User: The target is flagellar operon protein TIGR03826 from Selenomonas: MNGNLKNCPSCGKLFIAQPKQRLCMDCFEKQREEEERIIRYVNAHPEVTTLDEIAAGTGAEPKEILRMIHDSRLLQADREIRYPCESCGTLISRGRYCAGCMRDFKAGADRIG

The starting antibody Fv, numbered sequentially along each chain, is: VH: DVQLQESGPSLVKPSQTLSLTCSVTGDSITNNLWSWIRKFPGNRLEYMGYVNARGRTAYNPSLKSRISITRDTSKNQYYLDLNSVTTEDTATYYCANTLNGYWGQGTLVTVSA VL: DIVLTQSPATLSVTPGNSVSLSCRASQSITAFLHWYQQKSHESPRLLIKYTSTLMSGIPSRFSGSGSGTDFTLSINSVETEDFGMYFCQQSYVNYRTFGGGTKLEIK

Here is the predicted structure of the unmutated complex.
Amino acid sequence: MNGNLKNCPSCGKLFIAQPKQRLCMDCFEKQREEEERIIRYVNAHPEVTTLDEIAAGTGAEPKEILRMIHDSRLLQADREIRYPCESCGTLISRGRYCAGCMRDFKAGADRIG
Amino acid sequence: DVQLQESGPSLVKPSQTLSLTCSVTGDSITNNLWSWIRKFPGNRLEYMGYVNARGRTAYNPSLKSRISITRDTSKNQYYLDLNSVTTEDTATYYCANTLNGYWGQGTLVTVSA
Amino acid sequence: DIVLTQSPATLSVTPGNSVSLSCRASQSITAFLHWYQQKSHESPRLLIKYTSTLMSGIPSRFSGSGSGTDFTLSINSVETEDFGMYFCQQSYVNYRTFGGGTKLEIK
Repeated sequence: MNGNLKNCPSCGKLFIAQPKQRLCMDCFEKQREEEERIIRYVNAHPEVTTLDEIAAGTGAEPKEILRMIHDSRLLQADREIRYPCESCGTLISRGRYCAGCMRDFKAGADRIG
Repeated sequence: DVQLQESGPSLVKPSQTLSLTCSVTGDSITNNLWSWIRKFPGNRLEYMGYVNARGRTAYNPSLKSRISITRDTSKNQYYLDLNSVTTEDTATYYCANTLNGYWGQGTLVTVSA
Repeated sequence: DIVLTQSPATLSVTPGNSVSLSCRASQSITAFLHWYQQKSHESPRLLIKYTSTLMSGIPSRFSGSGSGTDFTLSINSVETEDFGMYFCQQSYVNYRTFGGGTKLEIK
């Protein structure tokens, strides 16, 4: 059984990584448990409407909540959690960018291209 | 309306523990994230740490060995303890829920022999 | 650590003119940047949340823009009540930080 010897970026422990394995197994399981905890919190609290409220209620890092939203791991269909547009900060409930920023990117690309 | 009020001593001797109380009305401290911030002479702000809705804390790394933030949910209060103070800890101390825009009035604590 | 560098340290302006205050982050914080005002002998006041969202009760002459590492607070037609300290703060990570502040003063 062979794999690449790596230091886990989360805990620093040496482990033998399988293909596409980023974390050691312990840290991978902790990450999955943390994500499940955050998902359960959001599902149990329909009154929570913003990323800031999720961070306050769970203690999760705001950047990690944003990553879960962008990876489609947190927001269920039609759940309206407000979070900032990645480019301008306008609060949105879908995607990475507000409609205005999407128009600006398209206009910039047309000008270049 | 959410209101926060700091209370505690205005003078503390070096090497002692600075202890402050934040009394919160208009919201439960089991909601949201409750912070301590201080303002030094010369108008520099320092985020000291917070306690979240579940009672978990996060601390400024430069203070981690000296700071403790605790709470009493039955009194709707949360607390700052800063150990082993020096004259460099002289500042105005605020309790706050910063991202909802709620701040106490601030209390000046002078550390002097 | 995420360091926020505000510039200029002091900005002198005649009332009626417009100004822009800069905040630069040492790494990308996407849009997790907030602006506070603090006048003498008062607590800080949240002006703008998440780069550009104006808080209720804050005059519309205040606006915010930027993303990633470069952020700007703009005040259109400065009024005498606007003089004081302005701070940026990031909430991208749990260890939050403030910028060093910009003093806005009468010219």

Model: Every structure and outcome here is a prediction from a modeled interface, not a measurement.

User: What happens on swapping VL asparagine 94 to proline?

Model: VL Asn94 hydrogen-bonds to target Gly59 and Glu61, and rests against the latter. The swap ranks worse than the start, with no reliable pose. Those bonds probably matter, and proline has neither an amide side chain nor a backbone NH to offer.

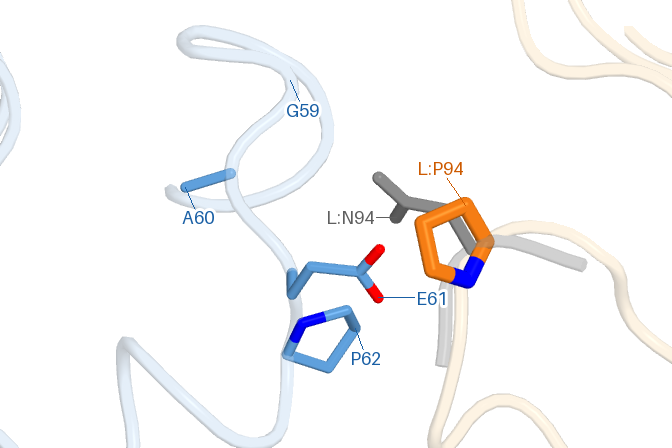
VL asparagine 94 to proline near target Gly59 and Glu61, with the old side chain gray, the new one orange and the target blue. The close-ups each come from a single predicted structure, whose polar contacts are dashed; the discussion ignores those that don't recur across predictions.

User: What about VH tyrosine 50 to histidine, with VL tyrosine 50 to arginine, tyrosine 92 to threonine and valine 93 to threonine?

Model: VH Tyr50 grazes target Gly59, and VL Tyr50 lies against target Pro84 and Leu91. VL Tyr92 and Val93 touch target Lys63, the tyrosine also bonding backbone to backbone. This ranks far worse, and the model cannot place it confidently. Losing so much aromatic surface may be responsible.

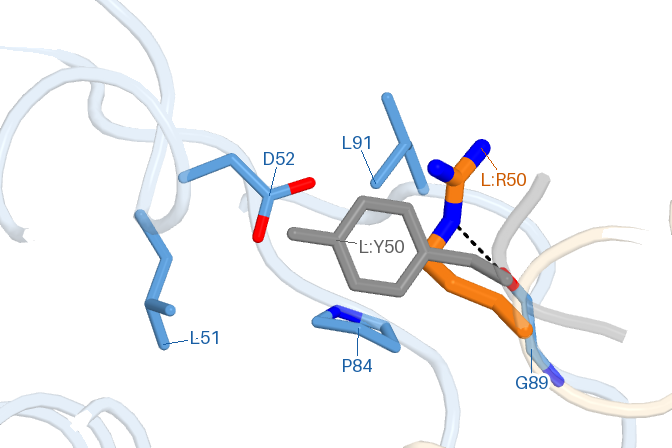
VL tyrosine 50 to arginine near target Asp52, Pro84 and Leu91.

User: And VH leucine 99 to proline with VL tyrosine 50 to lysine?

Model: VH Leu99 contacts target Asp52, while VL Tyr50 covers target Pro84 and Leu91. The pair is expected to be a weaker binder, and its pose is uncertain. Lysine may replace the flat ring poorly, or proline may distort its loop.

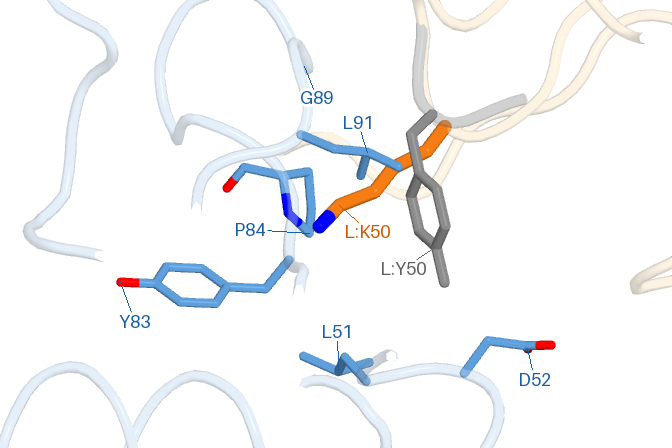
VL tyrosine 50 to lysine near target Asp52, Pro84 and Leu91.

User: How do VL alanine 31 to serine and valine 93 to threonine fare?

Model: VL Ala31 skims the target's Pro84 to Gly89 stretch, and VL Val93 touches target Lys63. This round ranks better and becomes the running best. VL Ser31 hydrogen-bonds to the target's Cys85 backbone, while VL Thr93 keeps the lysine contact. VH Tyr50 also gains a bond to target Gly59, and VL Tyr50 one to target Asp52. The serine hydroxyl plausibly helps, though neither swap is isolated.

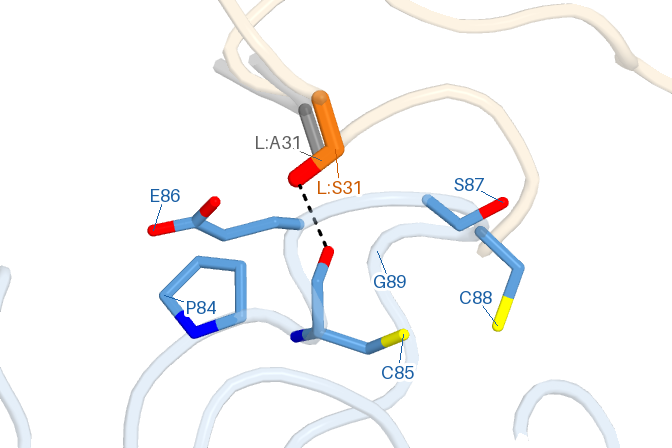
VL alanine 31 to serine beside target Pro84 through Gly89.

User: What does VL threonine 51 to valine do?

Model: VL Thr51 only brushes target Cys88. Valine ranks worse than the running best. It makes fuller contact with that cysteine, so the contacts don't explain the loss.

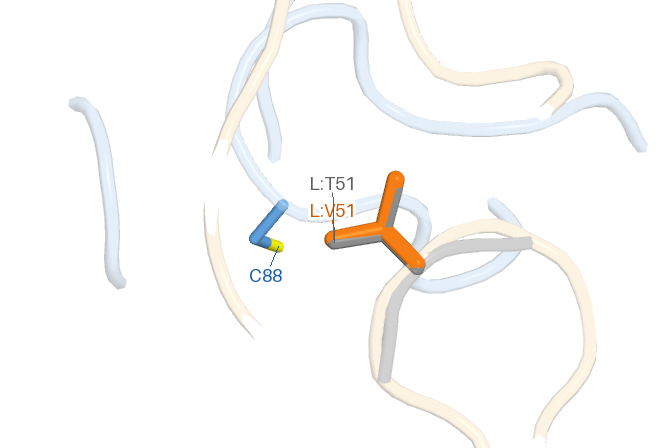
VL threonine 51 to valine beside target Cys88.

User: And VH asparagine 52 to alanine?

Model: VH Asn52 hydrogen-bonds to the backbone of target Ala56. The swap ranks far better and is carried forward. VH Ala52 only skims target Ala56 through Gly59, but VH Ala53 now meets target Gly57, and VH Arg54 bonds to it backbone to backbone. A smaller side chain probably lets the loop settle closer, outweighing the lost asparagine bond.

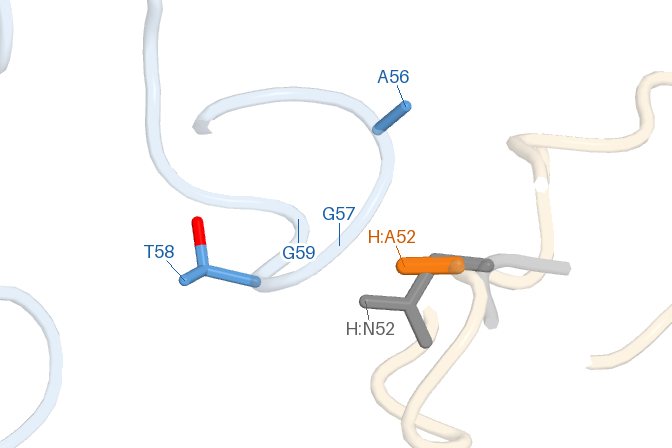
VH asparagine 52 to alanine beside target Ala56 through Gly59.

User: What about VH tyrosine 50 to serine with VL tyrosine 92 to arginine?

Model: VH Tyr50 touches target Gly59 and bonds to its backbone, and VL Tyr92 does likewise with target Lys63. A much weaker binder is expected, with no dependable pose. Serine may be too short, and arginine brings positive charge near a lysine.

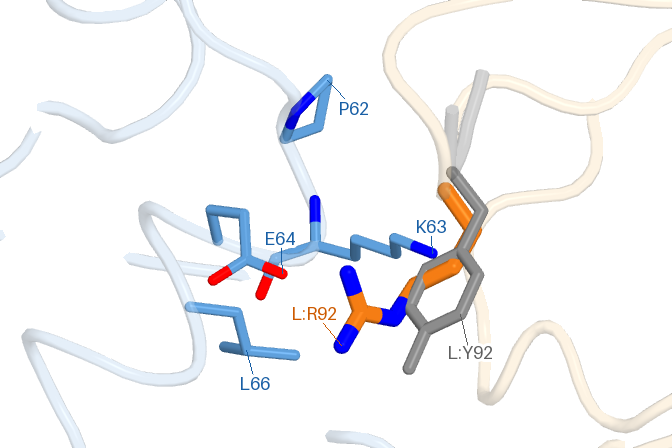
VL tyrosine 92 to arginine near target Lys63 and Leu66.

User: How does VH asparagine 32 to phenylalanine compare?

Model: VH Asn32 has marginal contact with target Ala56. Phenylalanine ranks far worse. It adds no real contact, and VH Ala53 and Arg54 lose their hold on target Gly57, suggesting that its bulk shifts the neighboring loop.

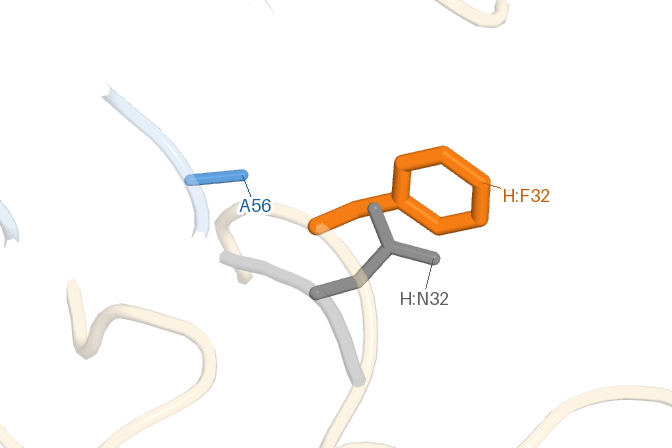
VH asparagine 32 to phenylalanine near target Ala56.

User: Next, VL threonine 93 to glutamate and asparagine 94 to tyrosine?

Model: These rest on target Lys63 and Glu61, respectively. Together the swaps rank far worse. Both contacts survive, and VL Glu93 even forms a salt bridge with the lysine, so the contacts leave the drop unexplained.

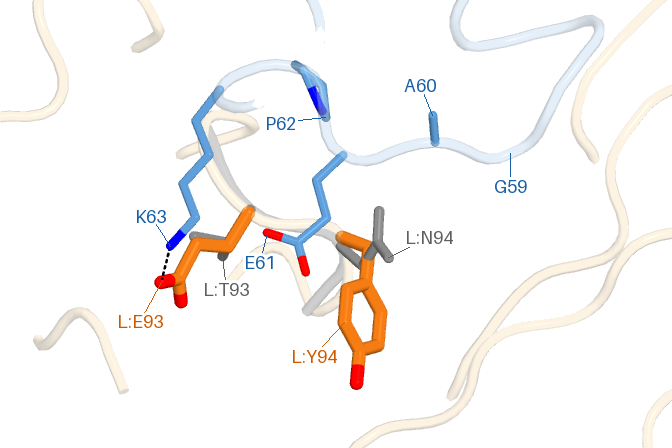
VL threonine 93 to glutamate and asparagine 94 to tyrosine near target Glu61 and Lys63.

User: What of VH leucine 33 to alanine, with VL serine 31 to asparagine, threonine 51 to valine and tyrosine 92 to glutamine?

Model: VH Leu33 sits on target Ala56. VL Ser31 bonds to target Cys85 and Glu86, VL Thr51 grazes target Ser87 and Cys88, and VL Tyr92 holds target Lys63. The set ranks far worse. The antibody adopts another pose, with VH Ala33 against target Pro46 and Glu47, perhaps because several anchors change at once.

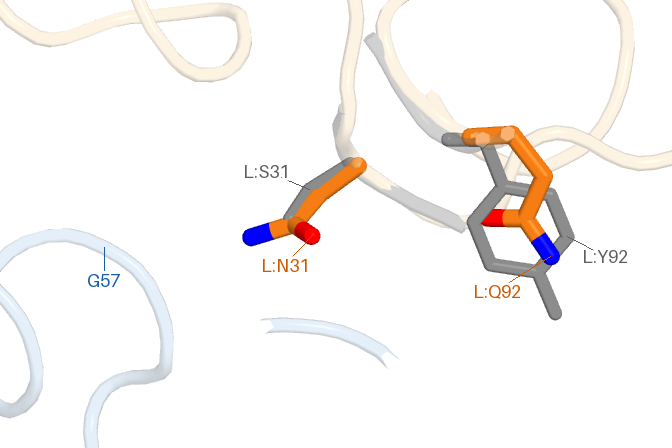
VL serine 31 to asparagine and tyrosine 92 to glutamine, with target Gly57 and the old binder overlaid on the new pose.

User: And VL tyrosine 50 to histidine with asparagine 94 to leucine?

Model: VL Tyr50 hydrogen-bonds to target Asp52 and lies against target Pro84 and Gly89, while VL Asn94 touches target Glu61. This is expected to bind much more weakly, and no trustworthy pose emerges. Histidine may lack tyrosine's reach, and leucine loses the polar amide.

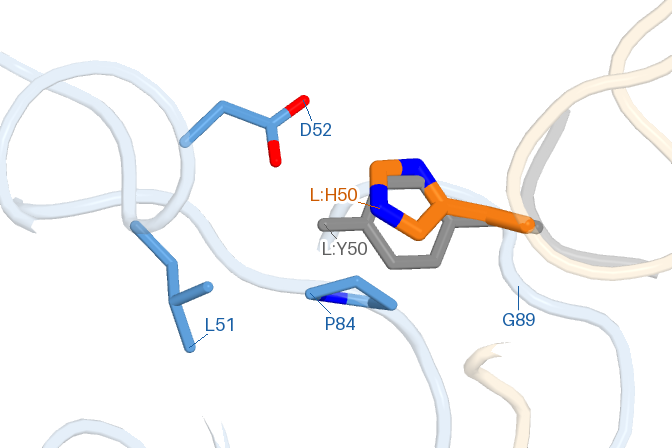
VL tyrosine 50 to histidine near target Asp52, Pro84 and Gly89.

User: What about VH alanine 52 to asparagine, with VL serine 31 to alanine, threonine 93 to leucine and tyrosine 95 to asparagine?

Model: VH Ala52 skims target Ala56 through Gly59. VL Ser31 bonds to target Cys85 and Glu86, VL Thr93 touches target Lys63, and VL Tyr95 has no lasting contact. The round ranks far worse. VH Asn52 regains its bond to target Ala56, but VH Tyr50 and Ala53 lose contact with the target glycines, and VL Ala31 lacks serine's bonds. Undoing earlier swaps likely contributes.

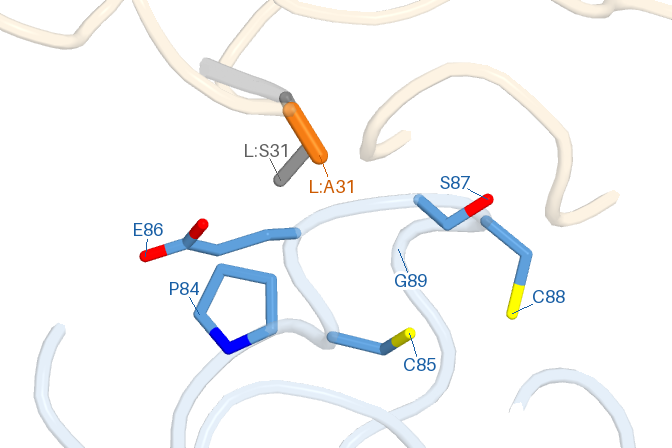
VL serine 31 to alanine beside target Pro84 through Gly89.

User: How about VH alanine 53 to leucine, with VL serine 91 to threonine, tyrosine 92 to asparagine and asparagine 94 to leucine?

Model: VH Ala53 bonds to the target's Ala56 backbone and touches its Gly57. VL Ser91 brushes target Pro62, VL Tyr92 holds target Lys63, and VL Asn94 meets target Glu61. The combination ranks far worse, leaving the pose unresolved. Crowding near the glycine or loss of the aromatic ring could be involved.

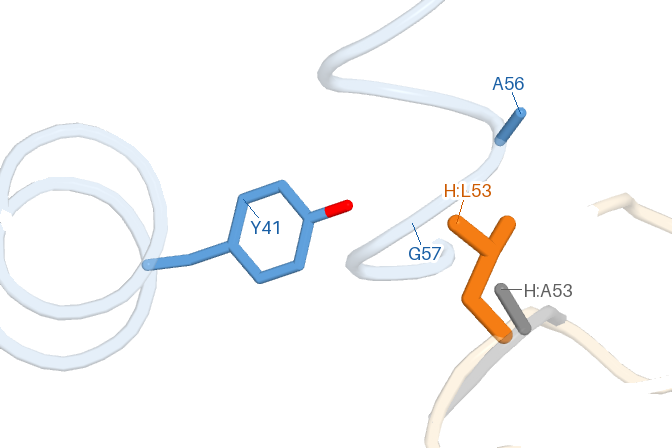
VH alanine 53 to leucine near target Tyr41, Ala56 and Gly57.

User: And VH arginine 54 to glutamate and leucine 99 to isoleucine, with VL threonine 30 to leucine and tyrosine 92 to tryptophan?

Model: VH Arg54 touches target Tyr41 and bonds to target Gly57, while VH Leu99 grazes target Asp52. VL Thr30 meets target Glu86, and VL Tyr92 holds target Lys63. A stronger binder is expected, and all these swaps enter the running best. VH Glu54 forms a salt bridge with target Arg37, and VH Ile99 fits against target Asp52 and Ala56. VL Leu30 keeps the old contact, and VL Trp92 extends to target Leu66. Complementary charge and fuller packing probably help, but the credit cannot be divided.

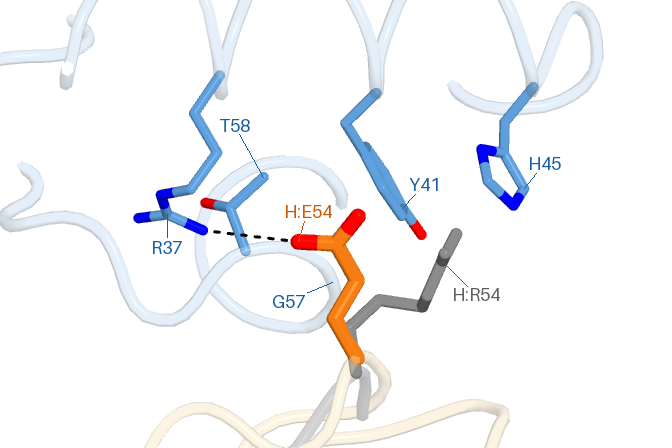
VH arginine 54 to glutamate near target Arg37, Tyr41 and Gly57.

User: What does VH isoleucine 29 to valine do?

Model: VH Ile29 makes no consistent target contact. The ranking is essentially unchanged, so isoleucine stays. Valine is also out of contact, which probably explains the indifference.

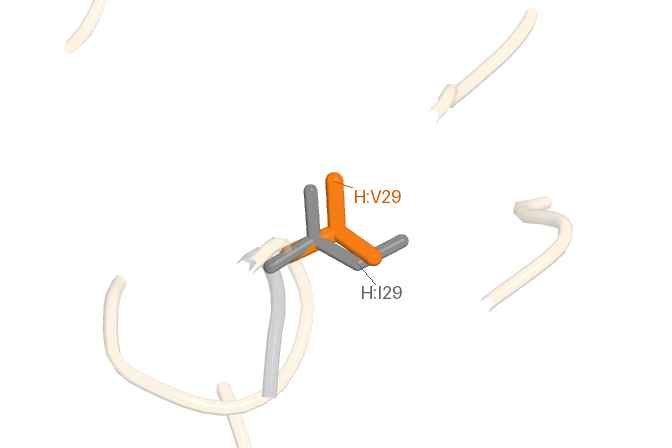
VH isoleucine 29 to valine, with no target residue close enough to draw.

User: And VH asparagine 32 to lysine, with VL leucine 30 to tyrosine, serine 52 to alanine and asparagine 94 to aspartate?

Model: VH Asn32 brushes target Ala56, and VL Leu30 touches target Glu86. VL Ser52 hydrogen-bonds to the target's Cys88 backbone, and VL Asn94 to its Glu61. This ranks far worse. VL Ala52 loses the bond, VL Asp94 puts negative charge beside the glutamate, and VL Trp92 loses its backbone bond to target Lys63. Each may contribute.

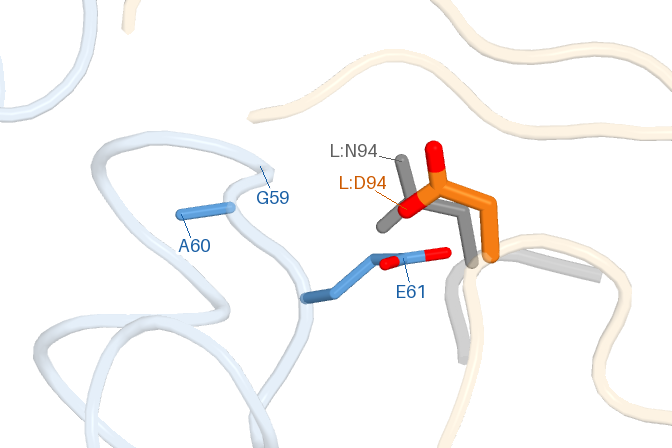
VL asparagine 94 to aspartate near target Gly59, Ala60 and Glu61.

User: Which design is best overall?

Model: The one carrying VH Ala52, Glu54 and Ile99 with VL Leu30, Ser31, Trp92 and Thr93 ranks far better than the start: VH: DVQLQESGPSLVKPSQTLSLTCSVTGDSITNNLWSWIRKFPGNRLEYMGYVAAEGRTAYNPSLKSRISITRDTSKNQYYLDLNSVTTEDTATYYCANTINGYWGQGTLVTVSA VL: DIVLTQSPATLSVTPGNSVSLSCRASQSILSFLHWYQQKSHESPRLLIKYTSTLMSGIPSRFSGSGSGTDFTLSINSVETEDFGMYFCQQSWTNYRTFGGGTKLEIK

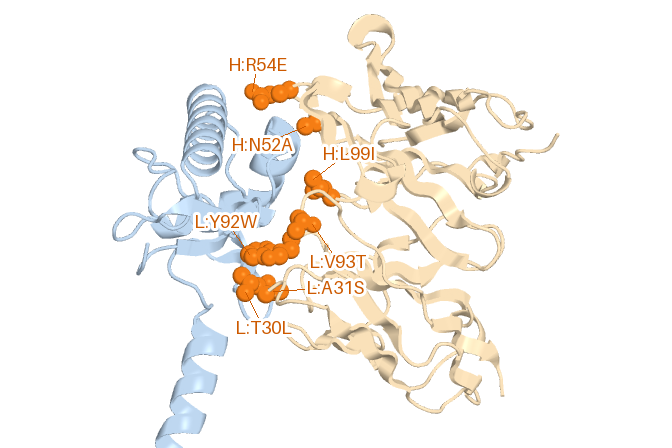
The final complex, with the target pale blue, the binder pale orange and side chains differing from the start as orange spheres.

User: What does this target want from a binder?

Model: The predictions favor a close fit along target Ala56 through Gly59, with small residues at VH 52 and 53 and tyrosine at VH 50. Alanine at VH 52 is the clearest lesson, because it improves the ranking alone.

The favored design sets VH Glu54 opposite target Arg37, and nonpolar VH Leu33 and Ile99 against target Ala56. Aromatic VL Phe32, Tyr50 and Trp92 cover the surface around target Leu51, Pro62, Leu66 and Pro84. Serines at VL 31 and 52 bond to the backbone of target Cys85 and Cys88, while neutral, polar VL Asn94 engages target Glu61.

The predictions disfavor phenylalanine at VH 32, valine at VL 51 and proline at VL 94. They also argue against trading the interface tyrosines for smaller or positively charged residues, or putting negative charge beside target Glu61, though that evidence comes only from combined swaps.